Mutations in a nanobody designed against an XRE-family regulator

Target, a putative XRE-family transcriptional regulator from Actinomycetes: MAPPGIGRLIRLARQRRGLSQYQVADALASCSGNHCVDRNRVARWERGGRVPDPYWRHWLGLVLELPRGRLDQAARISYAQRDYYGRIRR

Starting nanobody: QVQLQESGGGLEQPGGSLRLSCATSGVTSSIYPIGWYRQAPGKQRELVATFFDDGDTYYADFVEGRFTISRDNAKNTVYLQMNGLRPEDTAVYYCHAVEPRENRLSMYHYWGQGTQVTVSS

Modelled complex:
């Protein structure tokens, strides 16, 4: 069993806190003061369509009560998975 | 009361350089992250660079390695060194800082008055 990527980690942590994707996006915008995040962006992160960058991982850690290092490791797993699947599909 | 004062803006030619400064005062605790946004006329304010309390930095993709954020703790000042300036960098640049509160999801946000950067076409 491979360890989970960052999208699954985000979804599980959000669900544990009883938060909707909208509520996470709103909390990210409020905490950071950066409003270039919405529910669609959170959904895209959760389904693996995009890996959140280190800036958003900082705020996700705060909102979801996850250590930054755990998010960073999950991002590395997600990048490795995308690189592997990208080679197969090409 | 936390106050942010930007300086260092001006008129430059393409390829030129400017160094923006954000002097902070009235700080009684951590005001991290602290960084820079910009707003061109008719556009949304956008993040340029951020300096986090652990020393990590972040840059928006459009920076493309041309800008460097740094901090001088002795002077309570954050800098944005801007090299390789382009006409599309023309904007008002704002210093922004975040102060955590008791509730981890409740933050104070502080904004400077802005400094104009103009890069001729």
């Amino acid at each position: 069993m491979a360890p989970p990527g960052i999208g699954r980690l985000i979804r599980l942590a959000r669900q544990r806190r009883g938060l909707s994707q909208y509520q996470v996006a709103d909390a990210l915008a409020s905490c950071s003061g950066n409003h270039c995040v919405d529910r669609n962006r959170v959904a895209r992160w959760e389904r693996g369509g995009r890996v959140p960058d280190p800036y958003w991982r900082h705020w996700l850690g705060l909102v979801l009560e996850l250590p930054r290092g755990r998010l960073d490791q999950a991002a590395r797993i997600s990048y490795a998975q995308r690189d592997y699947y990208g080679r197969i599909r090409r | 009361q936390v106050q942010l004062q930007e300086s260092g803006g001006g008129l430059e030619q393409p390829g030129g350089s400017l160094r923006l400064s954000c002097a902070t005062s009235g700080v009684t605790s951590s005001i991290y992250p602290i960084g820079w946004y910009r707003q061109a006329p008719g556009k949304q304010r956008e993040l340029v660079a951020t300096f986090f309390d652990d020393g990590d930095t972040y840059y928006a993709d459009f920076v493309e390695g041309r800008f460097t954020i740094s901090r001088d703790n002795a002077k309570n000042t954050v800098y944005l060194q801007m090299n390789g300036l382009r006409p599309e960098d023309t904007a008002v640049y704002y210093c922004h800082a975040v102060e955590p509160r008791e509730n981890r999801l409740s933050m104070y946000h502080y904004w400077g008055q802005g400094t104009q950067v103009t890069v001729s076409s």

The site comprised a helical target surface bearing Tyr55, His58, Trp59, Leu62 and Val63, flanked by Asp53, Glu65 and the stretch from Ser30 to Ser32. All structures, and all judgments of whether binding rose, fell or held, were computed rather than measured. Numbering is sequential along each chain, not by an antibody scheme. Mutations were always in the nanobody and were made on the template, the best design so far.

Design 1. Phenylalanine 52 was changed to leucine and tyrosine 58 to arginine, both in CDR2. Phe52 had packed against target Tyr55 and His58, while Tyr58 had touched target Tyr55 and hydrogen-bonded to target Asp53. Predicted binding showed a large loss relative to the template. No reliable pose emerged, perhaps because the aromatic patch needed flat rings opposite it.

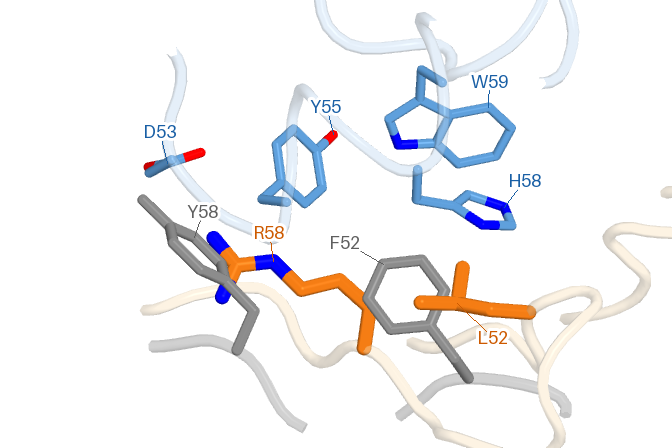
Phenylalanine 52 to leucine and tyrosine 58 to arginine near target Asp53, Tyr55 and His58, with old side chains gray, new ones orange and target residues blue. Throughout, dashed lines are the polar contacts of just the one model drawn; some don't hold up in repeat predictions, and the text doesn't count them.

Design 2. Phenylalanine 52 became threonine, tyrosine 58 tryptophan, and leucine 105 glutamate. Besides the CDR2 rings, this replaced a CDR3 residue resting on target Cys31 and Val63. The predicted grip loosened greatly. The complex could not be modelled confidently, and a charge on that nonpolar surface was one possible cause.

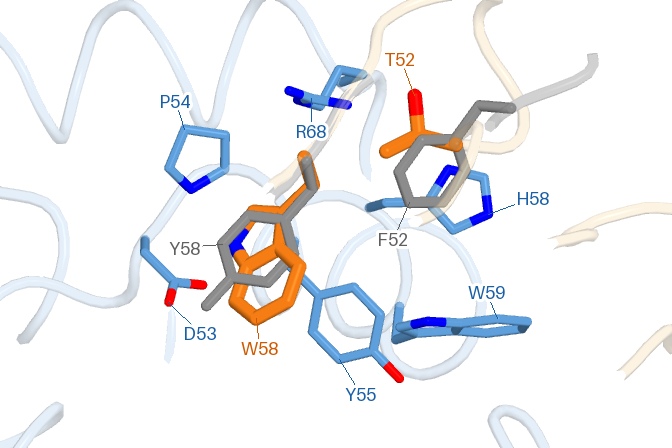
Phenylalanine 52 to threonine and tyrosine 58 to tryptophan, overlaid on the template pose near target Tyr55 and His58.

Design 3. Proline 33, a CDR1 residue against target Trp59, became glycine, while phenylalanine 52 and tyrosine 58, beside target Tyr55, both became leucine. These swaps left a far weaker predicted binder. Its placement was uncertain, suggesting that hydrophobicity alone might not replace ring shape.

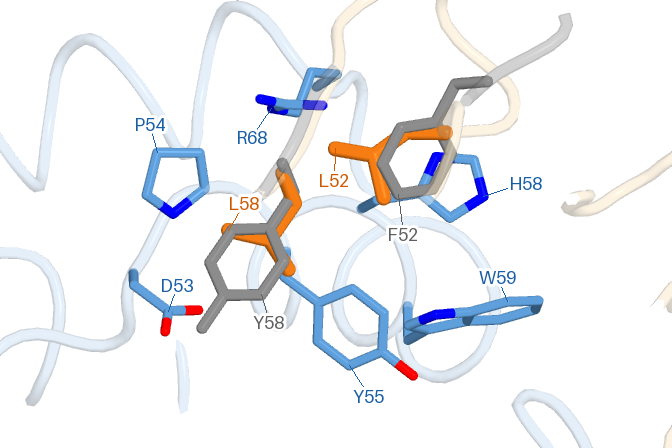
Phenylalanine 52 and tyrosine 58 to leucine, overlaid on the template pose near target Tyr55, His58 and Trp59.

Design 4. Methionine 107, which lay against target Cys31, was changed to glycine. This mutation severely hurt predicted binding. No dependable pose was found; glycine probably removed needed packing or made CDR3 too flexible.

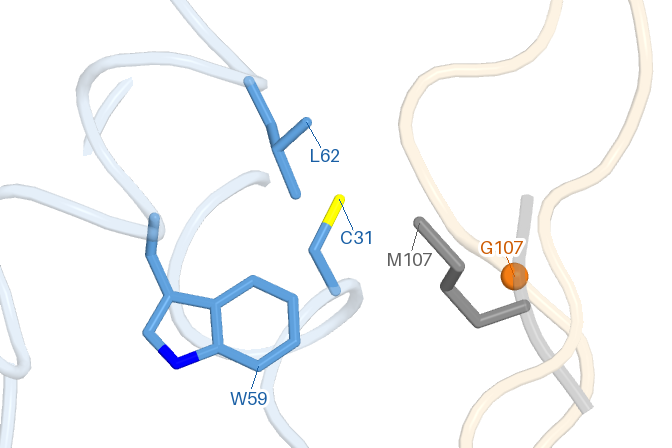
Methionine 107 to glycine near target Cys31, Trp59 and Leu62.

Design 5. Leucine 105 became asparagine and methionine 107 tyrosine; both had touched target Cys31. Carrying these, the nanobody was predicted to bind far worse than the template. Its position was unresolved, and either the polar amide or the bulky ring may have disturbed this nonpolar contact.

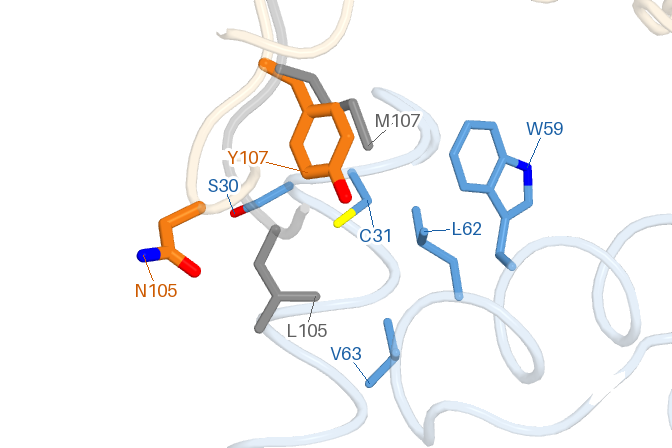
Leucine 105 to asparagine and methionine 107 to tyrosine, overlaid on the template pose near target Cys31 and Val63.

Design 6. Proline 33, on target Trp59, became serine, and phenylalanine 52, on target Tyr55 and His58, became tyrosine. The complex then showed impaired predicted binding. Ser33 only grazed target Trp59, and Tyr52 kept target His58 but lost Tyr55. Nanobody Tyr32 reached target Trp59, but CDR3 lost its contact with target Val63 and its hydrogen bond to the Leu62 backbone. The added hydroxyls may have shifted the fit.

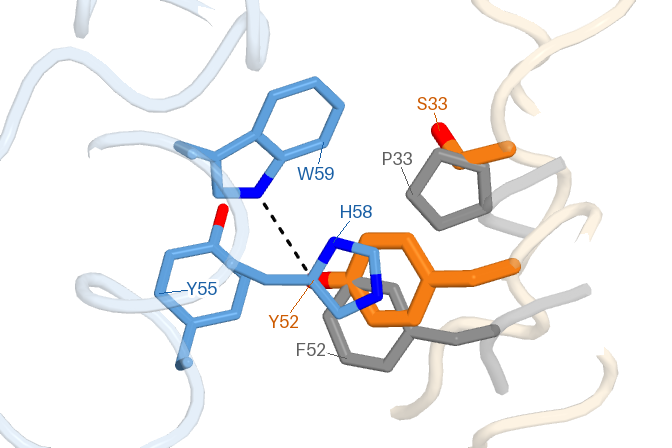
Proline 33 to serine and phenylalanine 52 to tyrosine near target Tyr55, His58 and Trp59.

Design 7. Arginine 104 became glutamate, leucine 105 phenylalanine, and histidine 109 tyrosine. Arg104 had formed a salt bridge with target Glu65, Leu105 had touched target Cys31 and Val63, and His109 had hydrogen-bonded to the target Ser30 backbone. The result was a large predicted loss. No credible pose remained; repulsion from target Glu65 or crowding by the larger rings could have contributed.

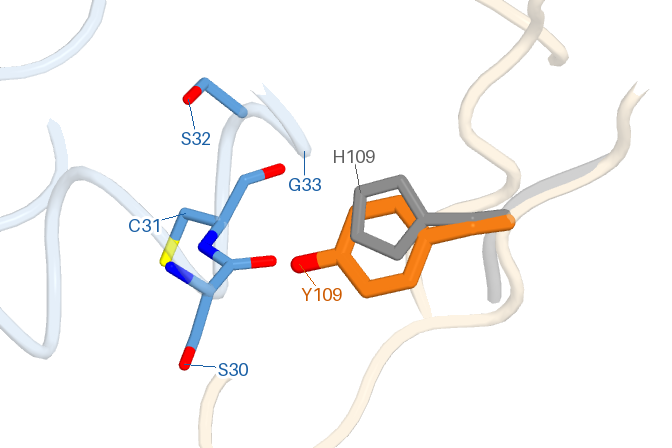
Histidine 109 to tyrosine, overlaid on the template pose near target Ser30, Cys31 and Ser32.

Design 8. Tyrosine 58, which contacted target Asp53 and Tyr55, became phenylalanine, and methionine 107, on target Cys31, became alanine. The predicted grip tightened, and this design became the template. Phe58 kept only target Tyr55, and Ala107 still touched Cys31. Nanobody Pro100 and Arg104 now packed against target Leu62, while Leu105 left target Val63 and met Ala27. A methyl at 107 may have let CDR3 settle without glycine's flexibility, although neither mutation was tested alone.

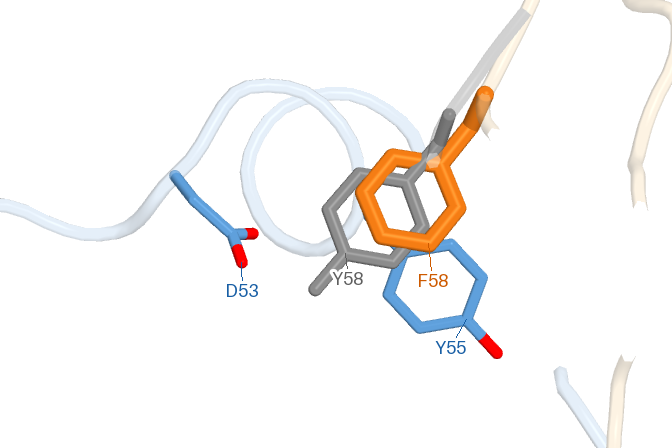
Tyrosine 58 to phenylalanine near target Asp53 and Tyr55.

Design 9. Proline 33 became asparagine, valine 98 leucine, and leucine 105 isoleucine. The first two had touched target Trp59 and the last target Ala27. The swaps gave a much weaker predicted binder. No pose was trustworthy, possibly because the space around target Trp59 tolerated little added bulk or polarity.

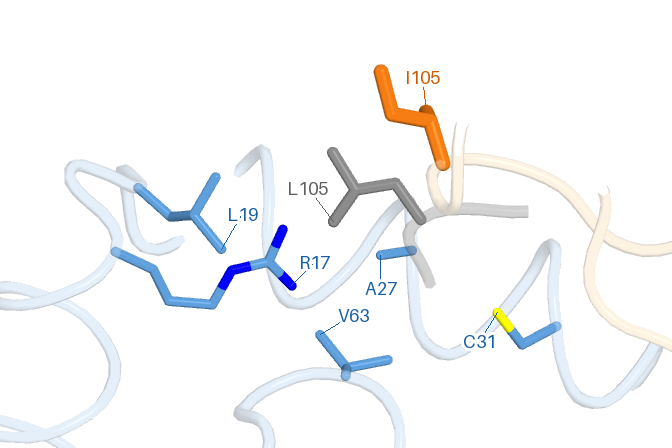
Leucine 105 to isoleucine, overlaid on the template pose near target Leu19, Ala27 and Val63.

Design 10. Leucine 105 became tryptophan, alanine 107 valine, and histidine 109 isoleucine. They had met, respectively, target Ala27, Cys31 and the backbone of Ser30 and Cys31. Predicted binding suffered greatly. The arrangement was uncertain, but isoleucine could not supply histidine's hydrogen bonding, and the other replacements may have crowded the site.

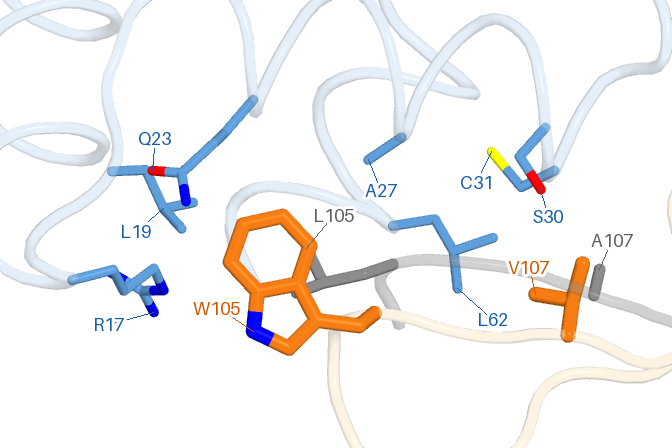
Leucine 105 to tryptophan and alanine 107 to valine near target Leu19, Ala27 and Cys31.

Design 11. Proline 33, on target Trp59, became alanine; proline 100, on target Leu62, became leucine; and glutamate 102, without a persistent contact, became serine. Carrying these, the nanobody was predicted to bind better and became the template. Ala33 and Leu100 kept their partners, and Ser102 stayed free. Nanobody Tyr32 and Phe52 gained packing on target Trp59, and Tyr32 hydrogen-bonded to target His58, although Arg104 stopped packing against target Glu65. The smaller alanine may have admitted the neighboring rings.

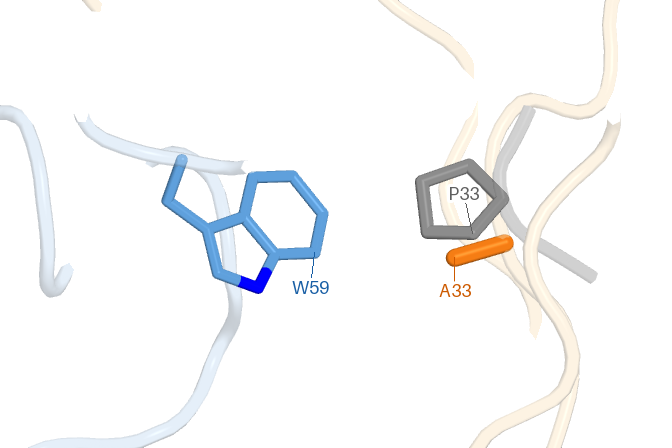
Proline 33 to alanine beside target Trp59.

Design 12. Leucine 100, against target Leu62, was returned to proline. The complex showed improved predicted binding and became the template, retaining Ala33 and Ser102. Pro100 still touched target Leu62. Nanobody Tyr32 bonded to the target His58 backbone, Arg104 regained target Glu65, and Leu105 reached target Leu19. Proline probably stiffened CDR3 in a suitable shape, and the preceding gain evidently came from Ala33, Ser102 or both.

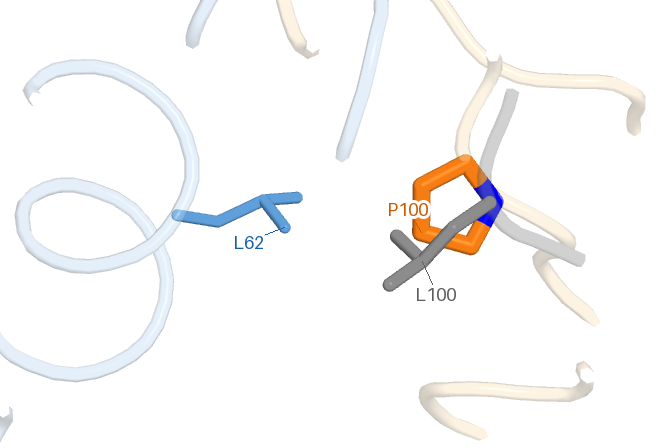
Leucine 100 to proline beside target Leu62.

Design 13. Arginine 104, which lay along target Leu62 and Glu65, became tyrosine. Predicted binding was roughly at parity with the template, which was retained. Tyr104 touched the same residues, suggesting that packing mattered more here than positive charge.

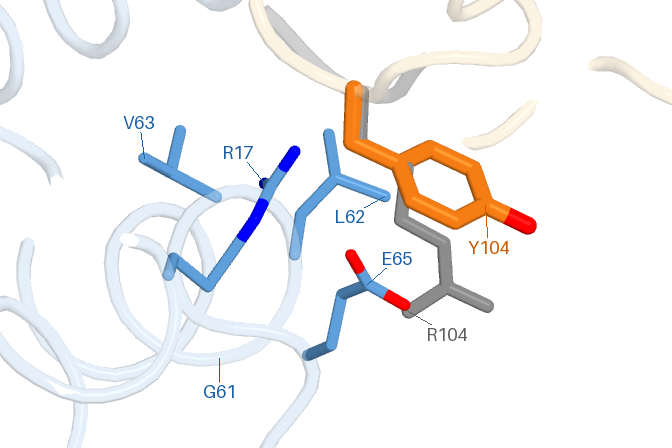
Arginine 104 to tyrosine near target Leu62 and Glu65.

Design 14. Tyrosine 32 became lysine, phenylalanine 58 leucine, and asparagine 103 glutamine. Tyr32 had contacted target His58, Trp59 and Leu62, Phe58 had touched target Tyr55, and the Asn103 backbone had bonded to target Arg17. The predicted grip loosened sharply. Lys32 kept only target Trp59, Leu58 touched target Pro54 and Tyr55, and Gln103 preserved the backbone bond. Losing the rings, particularly Tyr32, was the likeliest cause.

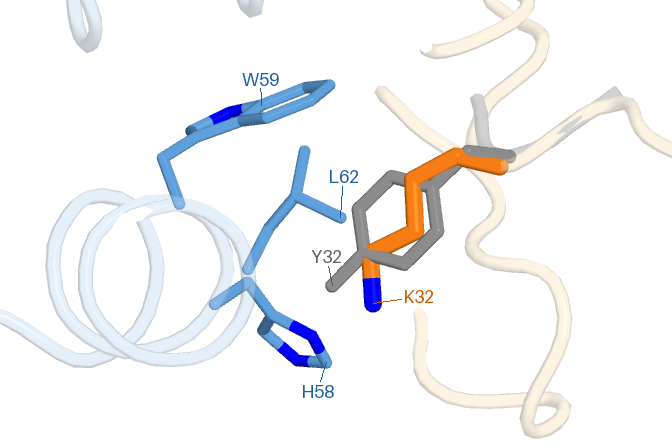
Tyrosine 32 to lysine near target His58, Trp59 and Leu62.

Design 15. Aspartate 54 became threonine, leucine 105 phenylalanine, and histidine 109 arginine. Asp54 had paired with target Arg68, Leu105 had touched target Leu19 and Ala27, and His109 had contacted target Ser30 and Ser32. The swaps left a weaker predicted binder. Thr54 touched target His58, Phe105 traded target Ala27 for Val63, and Arg109 kept the bond to the target Ser30 backbone. New contacts from nanobody Tyr32 and Tyr37 apparently did not offset the lost salt bridge and the lost packing of Pro100 and Ala107.

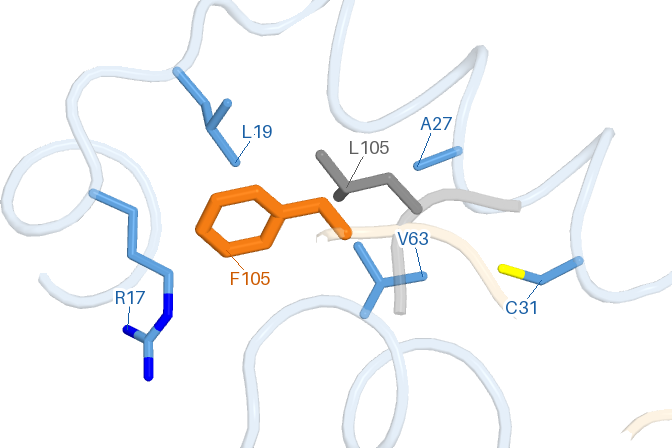
Leucine 105 to phenylalanine near target Leu19, Ala27 and Val63.

Design 16. Phenylalanine 52, spanning target Tyr55, His58 and Trp59, became leucine, and valine 98, on target Trp59, became isoleucine. This badly hurt predicted binding. Leu52 retained only target His58, while Ile98 added target Ser32. Nanobody Tyr32 and Asp56 lost their hydrogen bonds to target His58, and Pro100 left target Leu62. A shorter reach at 52 or extra bulk at 98 probably unsettled the interface.

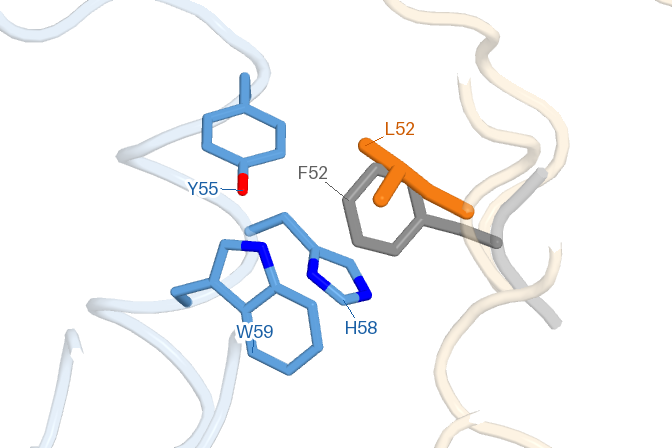
Phenylalanine 52 to leucine near target Tyr55, His58 and Trp59.

Design 17. Phenylalanine 52, phenylalanine 58 and arginine 104 all became tyrosine. The phenylalanines had covered the target's aromatic patch, and Arg104 had touched target Leu62 and Glu65. Carrying these, the nanobody was predicted to bind worse. Tyr52 lost target Tyr55, while the other two kept their partners. Since Tyr104 alone had been neutral, one or both CDR2 hydroxyls were probably responsible.

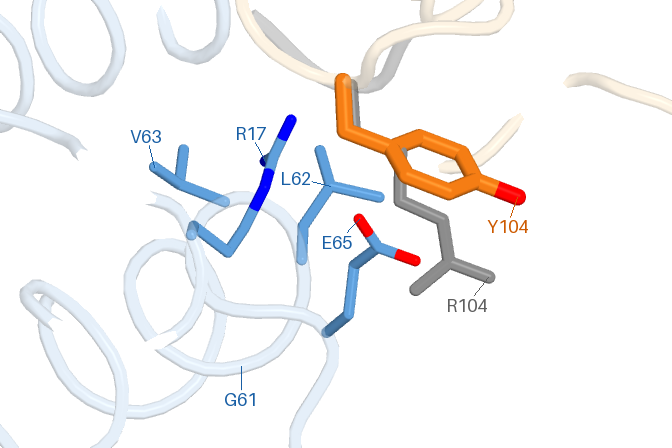
Arginine 104 to tyrosine near target Leu62 and Glu65.

Design 18. Tyrosine 32 became arginine, phenylalanine 52 tryptophan, and serine 106 arginine. Both rings had contacted target His58 and Trp59, whereas Ser106 had only brushed target Ser30 and Cys31. The complex showed severely impaired predicted binding. No convincing pose was obtained, so crowding and added charge could not be separated as causes.

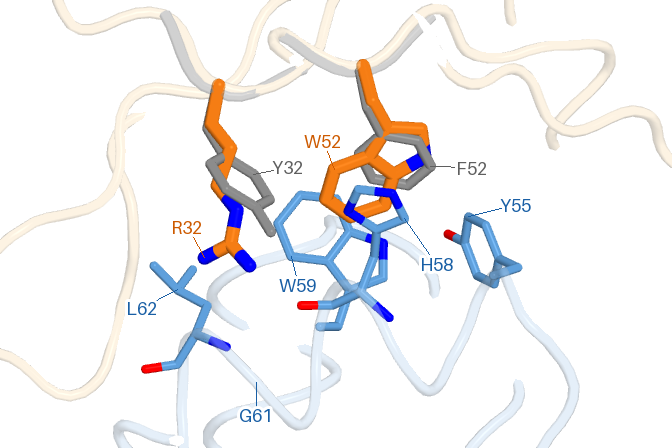
Tyrosine 32 to arginine and phenylalanine 52 to tryptophan, overlaid on the template pose near target His58 and Trp59.

Design 12 was the best overall, with a confidently modelled interface and far better predicted binding than the start. It carried proline 33 to alanine, tyrosine 58 to phenylalanine, glutamate 102 to serine and methionine 107 to alanine.

Final sequence: QVQLQESGGGLEQPGGSLRLSCATSGVTSSIYAIGWYRQAPGKQRELVATFFDDGDTFYADFVEGRFTISRDNAKNTVYLQMNGLRPEDTAVYYCHAVEPRSNRLSAYHYWGQGTQVTVSS

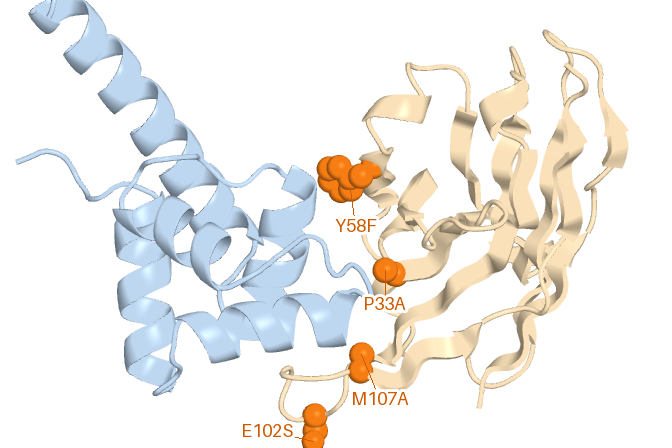
The final complex, with the target pale blue, the nanobody pale orange and side chains differing from the start as orange spheres.

The predictions favored covering target Tyr55, His58 and Trp59 with nanobody rings, namely Tyr32, Phe52 and Phe58, supported by Leu47 and the compact Ala33 and Val98. In CDR3 they favored Pro100 against target Leu62, arginine or tyrosine at 104, Leu105 against target Leu19 and Ala27, and Ala107 against target Cys31. Polar anchors completed the modelled interface, with nanobody Asp54 and Asp56 pairing with target Arg68, and His109 bonding to the target Ser30 backbone. The predictions disfavored glycine at 107 and leucine at 100. Replacing Tyr32, Phe52 or Leu105, or enlarging Val98, also accompanied predicted losses every time, although always alongside other mutations.